Designing a minibinder against glycogenin glucosyltransferase

The target is glycogenin glucosyltransferase from Protostomia, possibly just one domain of it: MSEAWVTLATHDGYAQGALVLAHSLRAVNTSKKLHCMLTKQVSPSLRAELESQFDAVTYVDVLDSNDQENLSLINRPDLGVTFTKLHCWRLTQYQKAVFLDADTLVLQNADELFERPEFSAAADIGWPDCFNSGVFVYVPSIETYRRLLQFAITHGSFDGGDQGLLNEFFAGWRDLPAIHRLPFIYNMTAGSFYSYAAAYKR

The starting binder has this sequence: SSLDKAIKLLSKALKDAEESQDKESAKELIAAINSAKKIFKDSDVDGSVFVKELEIAKEIYSTSKNISTFIYAVDKFLSPMRRFQ

The predicted pose of the binder on its target:
């Protein structure tokens, strides 16, 4: 089974980001697959470019699943895009994956992240007791997907988004062995604007 | 120089946008050229990072049939520099 970088493009702005991300990953000669999840809100021309630049594409939408878990989302429109991101756990063709927000820029080969266990993430710059959800190492699992979905439906998110949800679900992350805490440099590669300024000062 | 390379890339893209009568892209590219000139004049930005970003932008420009992706990339790479205005 292979390993993959996974991103999500829910509209054209994120699709453009995902294309830049894909080019940056190729520029650093990653050995891992590139997988883009996208929705039908992405224009046909950008969908075609994503299909050409990524090794695989999965079309995902909040409401277009045939399984029972996705039907539970119909009554929770407040969780919208957050639930779309959770689909990354369904990509069970990969033995391990690293999720990157579509606006991430990778400037150095980061394949070492695939040696880290689930769940690995970097401390948030503004809230170091919480992790940033823009880069995380995970193991695709239908069971974990179902647990995350059920957790989101019953508990919600303290910030109304995916970072709050994942931080509450993986609340023990801070207390895990240090290998689960990604170095600050991965905040830099994950958020080019934010990380670029920090890397420059070093 | 990295400035010279950046201006050449942006100027080529501007010429292509003008020839295709894409007024919005041309406007954005003119703004990007002006921002780049100002930033490089007054900045202590690490040139090695910007060189990598330019290489990515050049690849996008040469491979993408959608100039909007290139403009997105340039705007993203210049955004920290615009803070100094």
């Amino acid at each position: 089974m292979s390993e993959a970088w996974v991103t999500l493009a829910t509209h054209d702005g994120y699709a453009q980001g995902a294309l830049v991300l894909a080019h940056s990953l190729r520029a650093v000669n990653t050995s891992k697959k590139l997988h883009c999840m996208l929705t039908k809100q992405v224009s046909p021309s950008l969908r075609a470019e994503l299909e050409s630049q990524f090794d695989a594409v999965t079309y995902v939408d909040v409401l277009d699943s045939n399984d029972q878990e996705n039907l539970s989302l119909i009554n929770r429109p407040d969780l919208g895009v957050t639930f779309t991101k959770l689909h990354c756990w369904r990509l069970t063709q990969y033995q391990k994956a690293v999720f990157l927000d579509a606006d991430t820029l990778v400037l150095q080969n980061a394949d070492e992240l695939f040696e880290r266990p689930e769940f690995s993430a970097a401390a948030d710059i503004g809230w170091p007791d919480c992790f940033n959800s823009g880069v995380f190492v995970y193991v695709p699992s239908i069971e974990t997907y179902r647990r995350l979905l059920q957790f989101a439906i019953t508990h919600g998110s303290f910030d109304g988004g995916d970072q709050g949800l994942l931080n509450e679900f993986f609340a023990g992350w801070r207390d895990l062995p240090a290998i689960h805490r990604l170095p600050f440099i991965y905040n830099m590669t994950a958020g080019s604007f934010y990380s670029y300024a920090a890397a420059y000062k070093r | 120089s990295s400035l010279d390379k950046a201006i050449k890339l942006l100027s080529k893209a501007l010429k292509d946008a003008e020839e295709s009568q894409d007024k919005e892209s041309a406007k954005e590219l003119i703004a990007a050229i002006n921002s780049a000139k100002k930033i490089f004049k007054d900045s202590d930005v690490d040139g090695s990072v910007f060189v990598k970003e330019l290489e990515i932008a050049k690849e996008i420009y040469s491979t993408s049939k959608n100039i909007s992706t290139f403009i997105y990339a340039v705007d993203k790479f210049l955004s920290p520099m615009r803070r100094f205005q």

All structures and effects described here are computed predictions, judged at the binding interface, and none is a measurement.

1. What happens when the binder takes two tyrosines, I56Y in its third helix and S64Y in the loop that follows? Predicted affinity falls steeply. In the starting design, I56 rests against the target's H23 and S24, while S64 donates a hydrogen bond to the target's E49. The candidate has no reliable docked position, so its new contacts cannot be read. Large rings may crowd places that suited smaller side chains, but either mutation could be responsible. The starting design remains the incumbent.

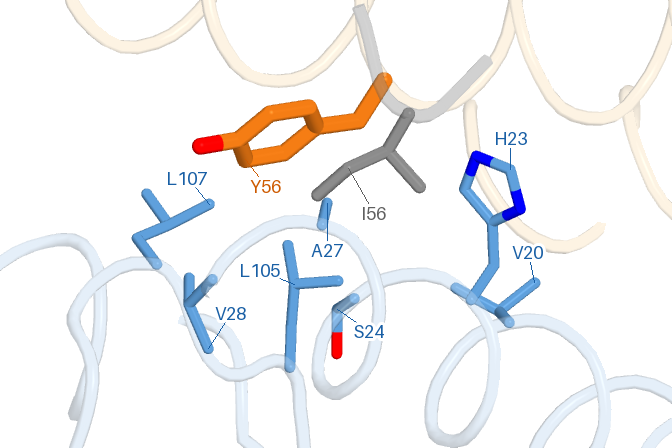
I56Y is shown near the target's H23, S24 and A27, with the old side chain gray, the new one orange and target residues blue. The close-ups each come from a single predicted structure, whose polar contacts are dashed; the description keeps to bonds found in a majority of the models.

2. How does the fourth helix respond to Y72M and K76L? The candidate comes out far behind in the prediction. The incumbent's Y72 lies across the target's Q16, G17 and V20, and its K76 hydrogen-bonds to the backbone of the target's D103. Glycine has no side chain, so it leaves a surface that a flat ring can cover well. Methionine lacks that shape, and leucine has no side-chain hydrogen bond to offer. Either loss might explain why the model cannot settle on a complex.

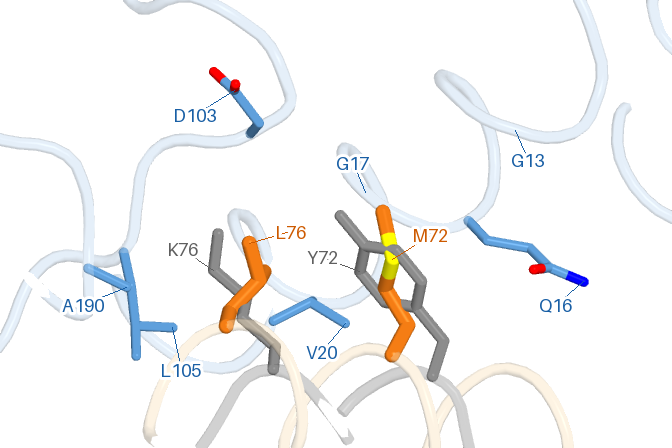
Y72M and K76L are shown with the target's Q16, G17, V20 and D103.

3. What about P80W, farther along the same helix? Predicted affinity falls. The binder's P80 makes no consistent contact with the target, so there is no obvious interaction to lose, yet the tryptophan version cannot be placed with confidence. Perhaps the large indole ring is hard to accommodate beside the interface, although the contacts do not establish this.

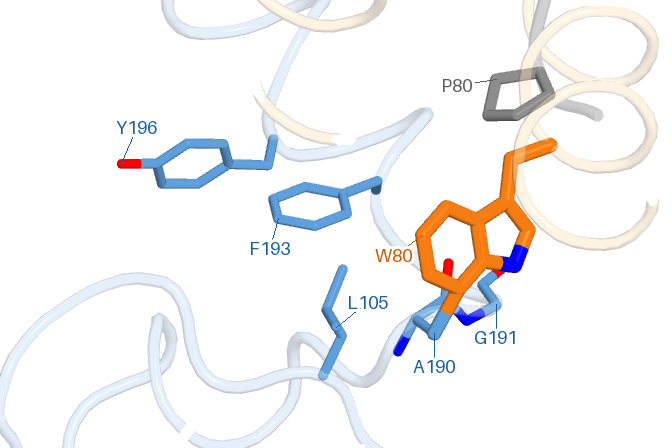
P80W is shown with the target's L105, A190, F193 and Y196.

4. Where do A73M and K76E, both in the fourth helix, leave the design? They leave it far behind in the prediction, without a dependable binding mode. The incumbent's A73 only grazes the target's V20, and methionine would need much more room there. At binder position 76, glutamate reverses the charge and cannot donate the hydrogen bond that lysine makes to the backbone of the target's D103. An acid beside that aspartate may also be repelled. Crowding and charge are both plausible causes, and this pair cannot separate them.

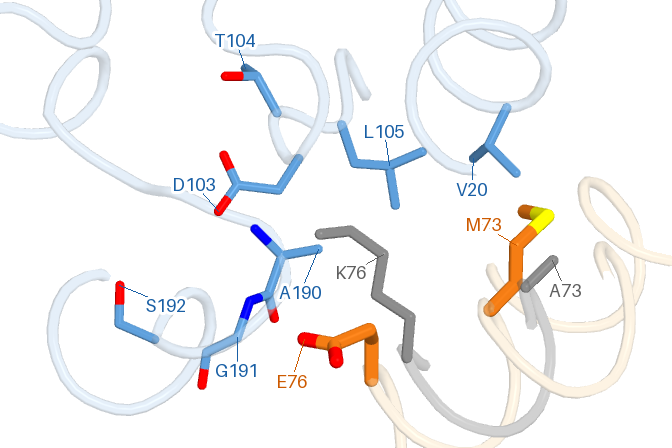
K76E and A73M are shown with the target's V20, D103 and L105.

5. Does it matter if the fourth helix receives I71L, which swaps one isomer for another? It does: predicted affinity drops. The binder's I71 has no stable contact with the target, and the leucine version yields no trustworthy arrangement of the two proteins. The contacts leave this unexplained. Moving the branch point of a side chain can alter packing within the binder, which is one possible route to the interface.

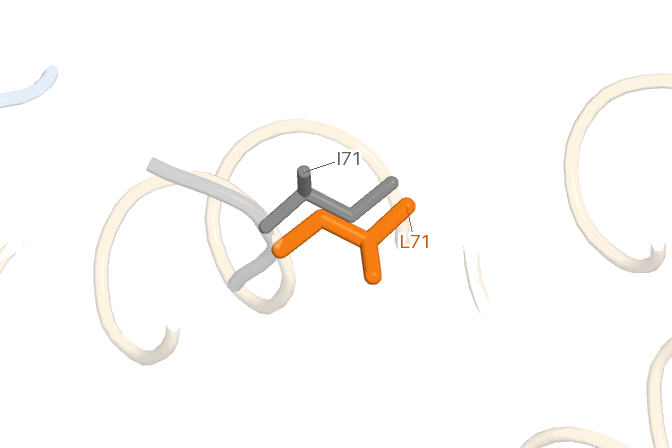
I71L is shown, with no target residue close enough to be drawn.

6. What does S35E do in the binder's second helix? This candidate comes out ahead in the prediction. Neither the serine nor the glutamate keeps any contact with the target. The binder shifts its position, and its S64 actually loses the hydrogen bond to the target's E49, so the contacts do not account for the gain. Glutamate generally favors a helix more than serine does, and it may help indirectly by steadying the fold. S35E is carried forward in the new incumbent.

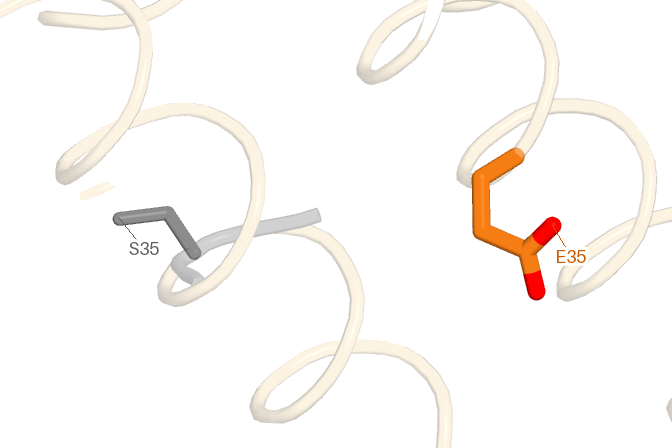
S35E is shown with the old binder laid onto the new pose and no target residue near enough to be drawn.

7. How do E53D and E59F fare together in the third helix? Predicted affinity falls sharply, and the docking becomes uncertain. The incumbent's E53 leans on the target's L105. Although glutamate is charged, its methylene groups can pack against a leucine, and aspartate keeps the charge while giving up some of that reach. The binder's E59 only brushes the target's H23, and phenylalanine brings a bulky, nonpolar ring to that edge. Either the shortening or the added ring could be the cause.

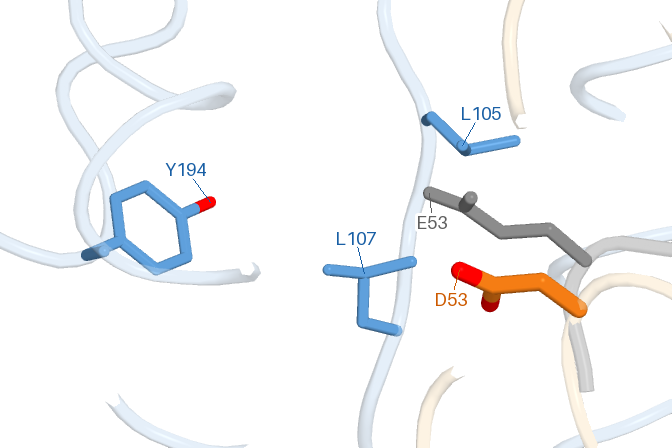
E53D is shown with the target's L105, L107 and Y194.

8. What follows from S68K, near the start of the fourth helix? The prediction puts this candidate far behind the incumbent. The binder's S68 forms a hydrogen bond with the target's Q16, and with lysine in its place no convincing complex emerges. Lysine can donate hydrogen bonds too, but its donor sits at the end of a long, charged chain. Since this is a lone mutation, the position itself is clearly sensitive, and the likely inference is that a compact hydroxyl suits the distance to the glutamine.

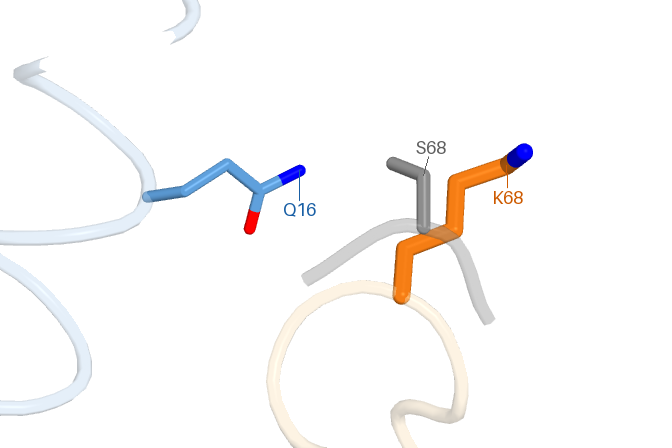
S68K is shown beside the target's Q16.

9. And if the third helix receives E59A alone? Predicted affinity is essentially unchanged. Alanine makes the same glancing contact with the target's H23 that glutamate did, which suggests that the acid contributes little here. That does not clear the phenylalanine of candidate 7, because removing bulk and adding it are different tests. With no gain from alanine, the incumbent keeps E59.

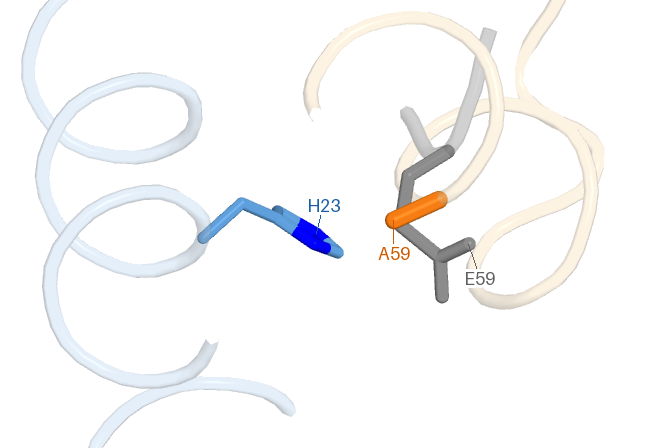
E59A is shown beside the target's H23.

10. What comes of pairing K52Y, in the third helix, with S64K, in the loop? The result is a large fall in predicted affinity. The incumbent's K52 hydrogen-bonds to the backbone of the target's L107, whereas tyrosine bonds to the backbone of the neighboring V106 and lies against L107. The incumbent's S64 is only just in touch with the target's E49, and lysine settles against the target's Q53 instead of forming a salt bridge with that acid. As the binder shifts, its V49 gains packing with the target's L107, and its N66 loses packing with the target's E49. New contacts, then, need not mean a better fit, though neither mutation can be singled out.

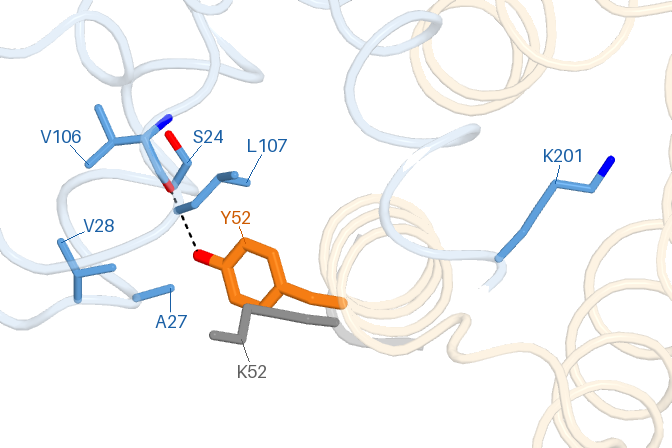
K52Y is shown with the target's V106, L107 and K201.

11. How do Y72L and F77M, two aromatic residues made aliphatic, affect the fourth helix? This candidate finishes far behind in the prediction, with no well-defined placement on the target. In the incumbent, Y72 covers the target's Q16, G17 and V20, while F77 spans the target's V20 and L105. Both replacements are hydrophobic, so being nonpolar is evidently not enough for the pair. The breadth and rigidity of the rings may matter, which would also fit candidate 2, although Y72 changes alongside another residue both times.

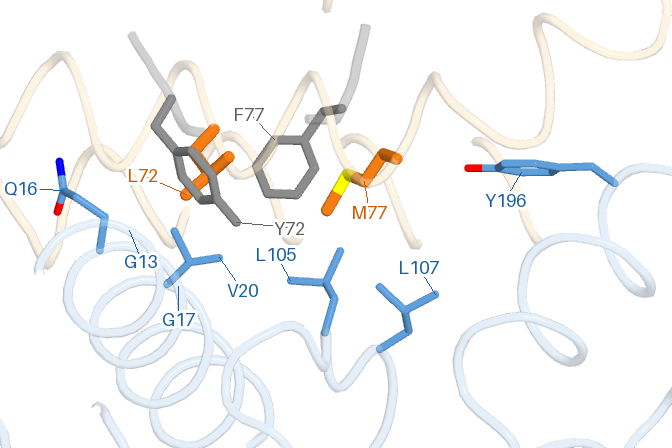
Y72L and F77M are shown with the target's Q16, G17, V20 and L105.

12. What is the effect of E53N in the third helix together with F77Y in the fourth? Predicted affinity again drops a long way, and the model offers no secure docking. The incumbent's E53 and F77 both lie against the target's L105, and F77 also meets the target's V20. Asparagine shortens one side chain, much as aspartate did, while tyrosine adds a hydroxyl to the other in nonpolar surroundings. Lost reach and a poorly satisfied polar group are each reasonable explanations.

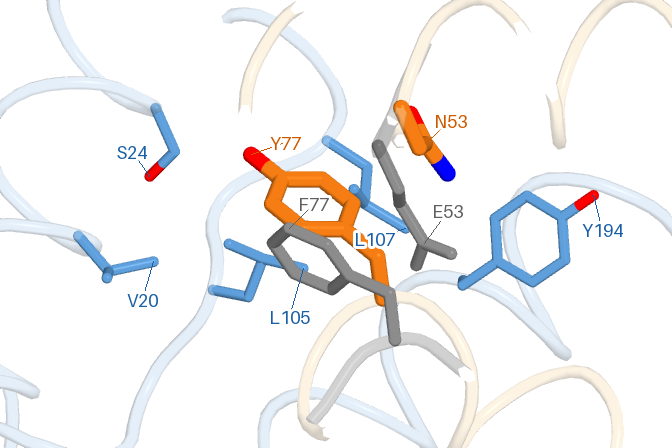
F77Y and E53N are shown with the target's V20, L105 and L107.

13. How does the design do with S48T in the third helix and P80S in the fourth? Predicted affinity rises substantially. The binder's S48 had only a faint contact with the target's K201, and neither new residue touches the target consistently. Elsewhere, the binder's S64 regains its hydrogen bond to the target's E49, while the binder's N66 stops packing against that residue. These changes hardly explain so large a gain. Replacing proline restores a backbone amide hydrogen and may relax the helix without the bulk that tryptophan brought, but threonine could equally deserve the credit. Both mutations join S35E in the incumbent.

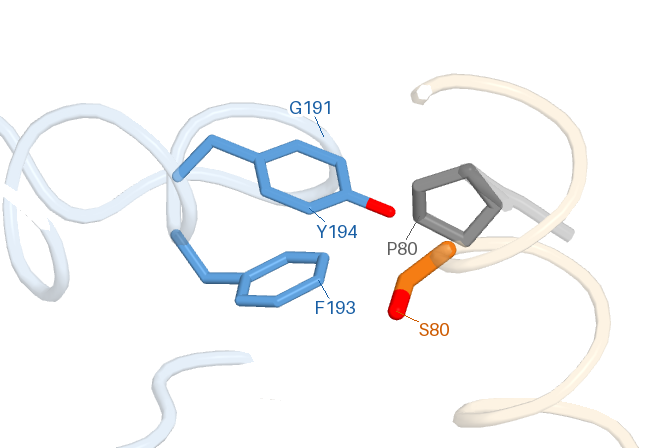
P80S is shown with the target's G191, F193 and Y194.

14. What does E53M do on its own in the third helix? It comes out behind in the prediction. Methionine sits against the target's L105 just as glutamate does, but the binder's K76 loses the packing it has in the incumbent with the target's V20. A more hydrophobic partner for leucine therefore brings no automatic benefit. Taken with the aspartate and asparagine candidates, this suggests that binder position 53 is suited by both the length and the acidic tip of glutamate, though only methionine is tested alone.

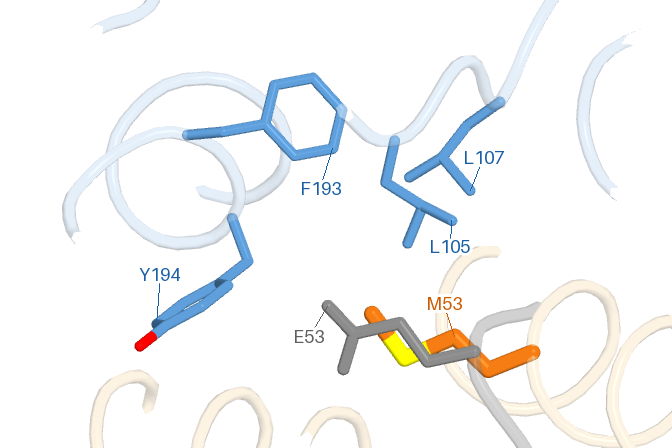
E53M is shown with the target's L105, L107, F193 and Y194.

15. What about I60V in the third helix combined with K76F in the fourth? Predicted affinity declines. Valine retains isoleucine's contacts with the target's V20 and H23, despite being a carbon smaller. The incumbent's K76 both packs against the target's V20 and hydrogen-bonds to the backbone of the target's D103, whereas phenylalanine simply rests on D103 and L105. The binder shifts, and the bond from its S64 to the target's E49 disappears. Losing hydrogen bonds may outweigh the new packing, but the smaller valine could also contribute.

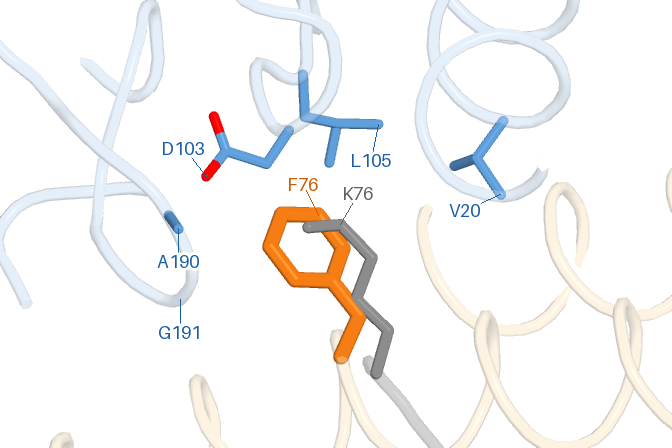
K76F is shown with the target's V20, D103 and L105.

16. How does K76F behave when its partner is E53M? The pair trails the incumbent in the prediction. Methionine again keeps the contact with the target's L105, and phenylalanine now lies against the target's V20 and L105, with no hydrogen bond to the backbone of D103. E53M is already unfavorable alone, so the ring's share is uncertain. Still, leucine, glutamate and phenylalanine at binder position 76 all lack lysine's donor group, and every candidate carrying one of them falls behind.

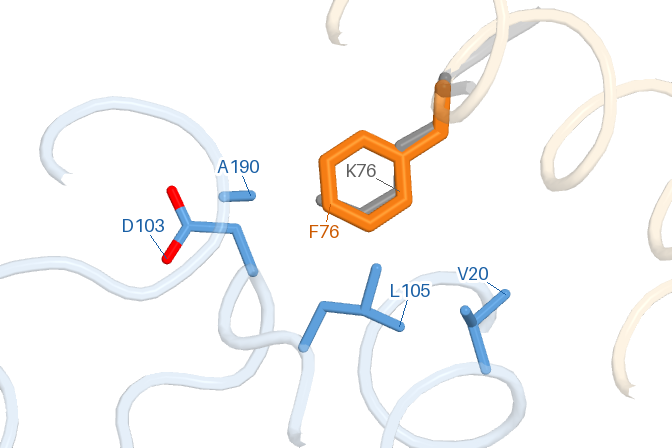
K76F is shown with the target's V20, D103, L105 and A190.

The best design overall is candidate 13, which carries S35E, S48T and P80S and comes out far ahead of the start in predicted affinity: SSLDKAIKLLSKALKDAEESQDKESAKELIAAINEAKKIFKDSDVDGTVFVKELEIAKEIYSTSKNISTFIYAVDKFLSSMRRFQ

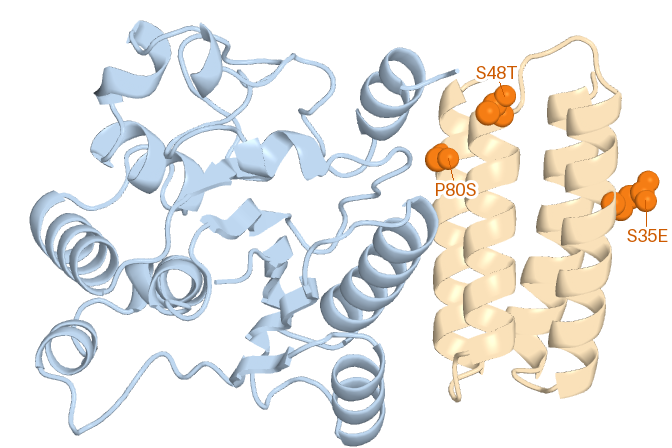
The whole final complex is shown with the target pale blue, the binder pale orange and the side chains that differ from the start as orange spheres.

So what does this target want from a binder? The predictions favor a nonpolar center bordered by well-placed hydrogen bonds, supplied by the binder's third and fourth helices and the loop between them. In the confidently modelled final complex, the binder's aromatic Y72 covers the target's Q16, G17 and V20, and its F77 joins the target's V20 and L105. Medium-sized side chains fill in around them: the binder's I60 meets the target's V20 and H23, I56 meets S24, T69 meets L19, and V49 meets F193 and A197.

At the border, the predictions favor lysines at binder positions 52 and 76, long enough to reach the target's backbone at L107 and D103, and glutamate at position 53 against the target's L105. Short hydroxyl side chains suit the closer partners, with the binder's S68 bonding to the target's Q16, T63 to H23 and S64 to E49, which also receives a bond from the backbone of the binder's N66.

The predictions argue most directly against lysine at binder position 68, methionine at 53, tryptophan at 80 and leucine at 71. With the weaker evidence of paired mutations, they also discourage replacing the two aromatic residues or the two lysines, shortening E53, or enlarging I56, S64 or A73. All three retained mutations sit at positions without steady target contact, so the predictions favor preserving the contacting residues and seeking gains in the helices that support them.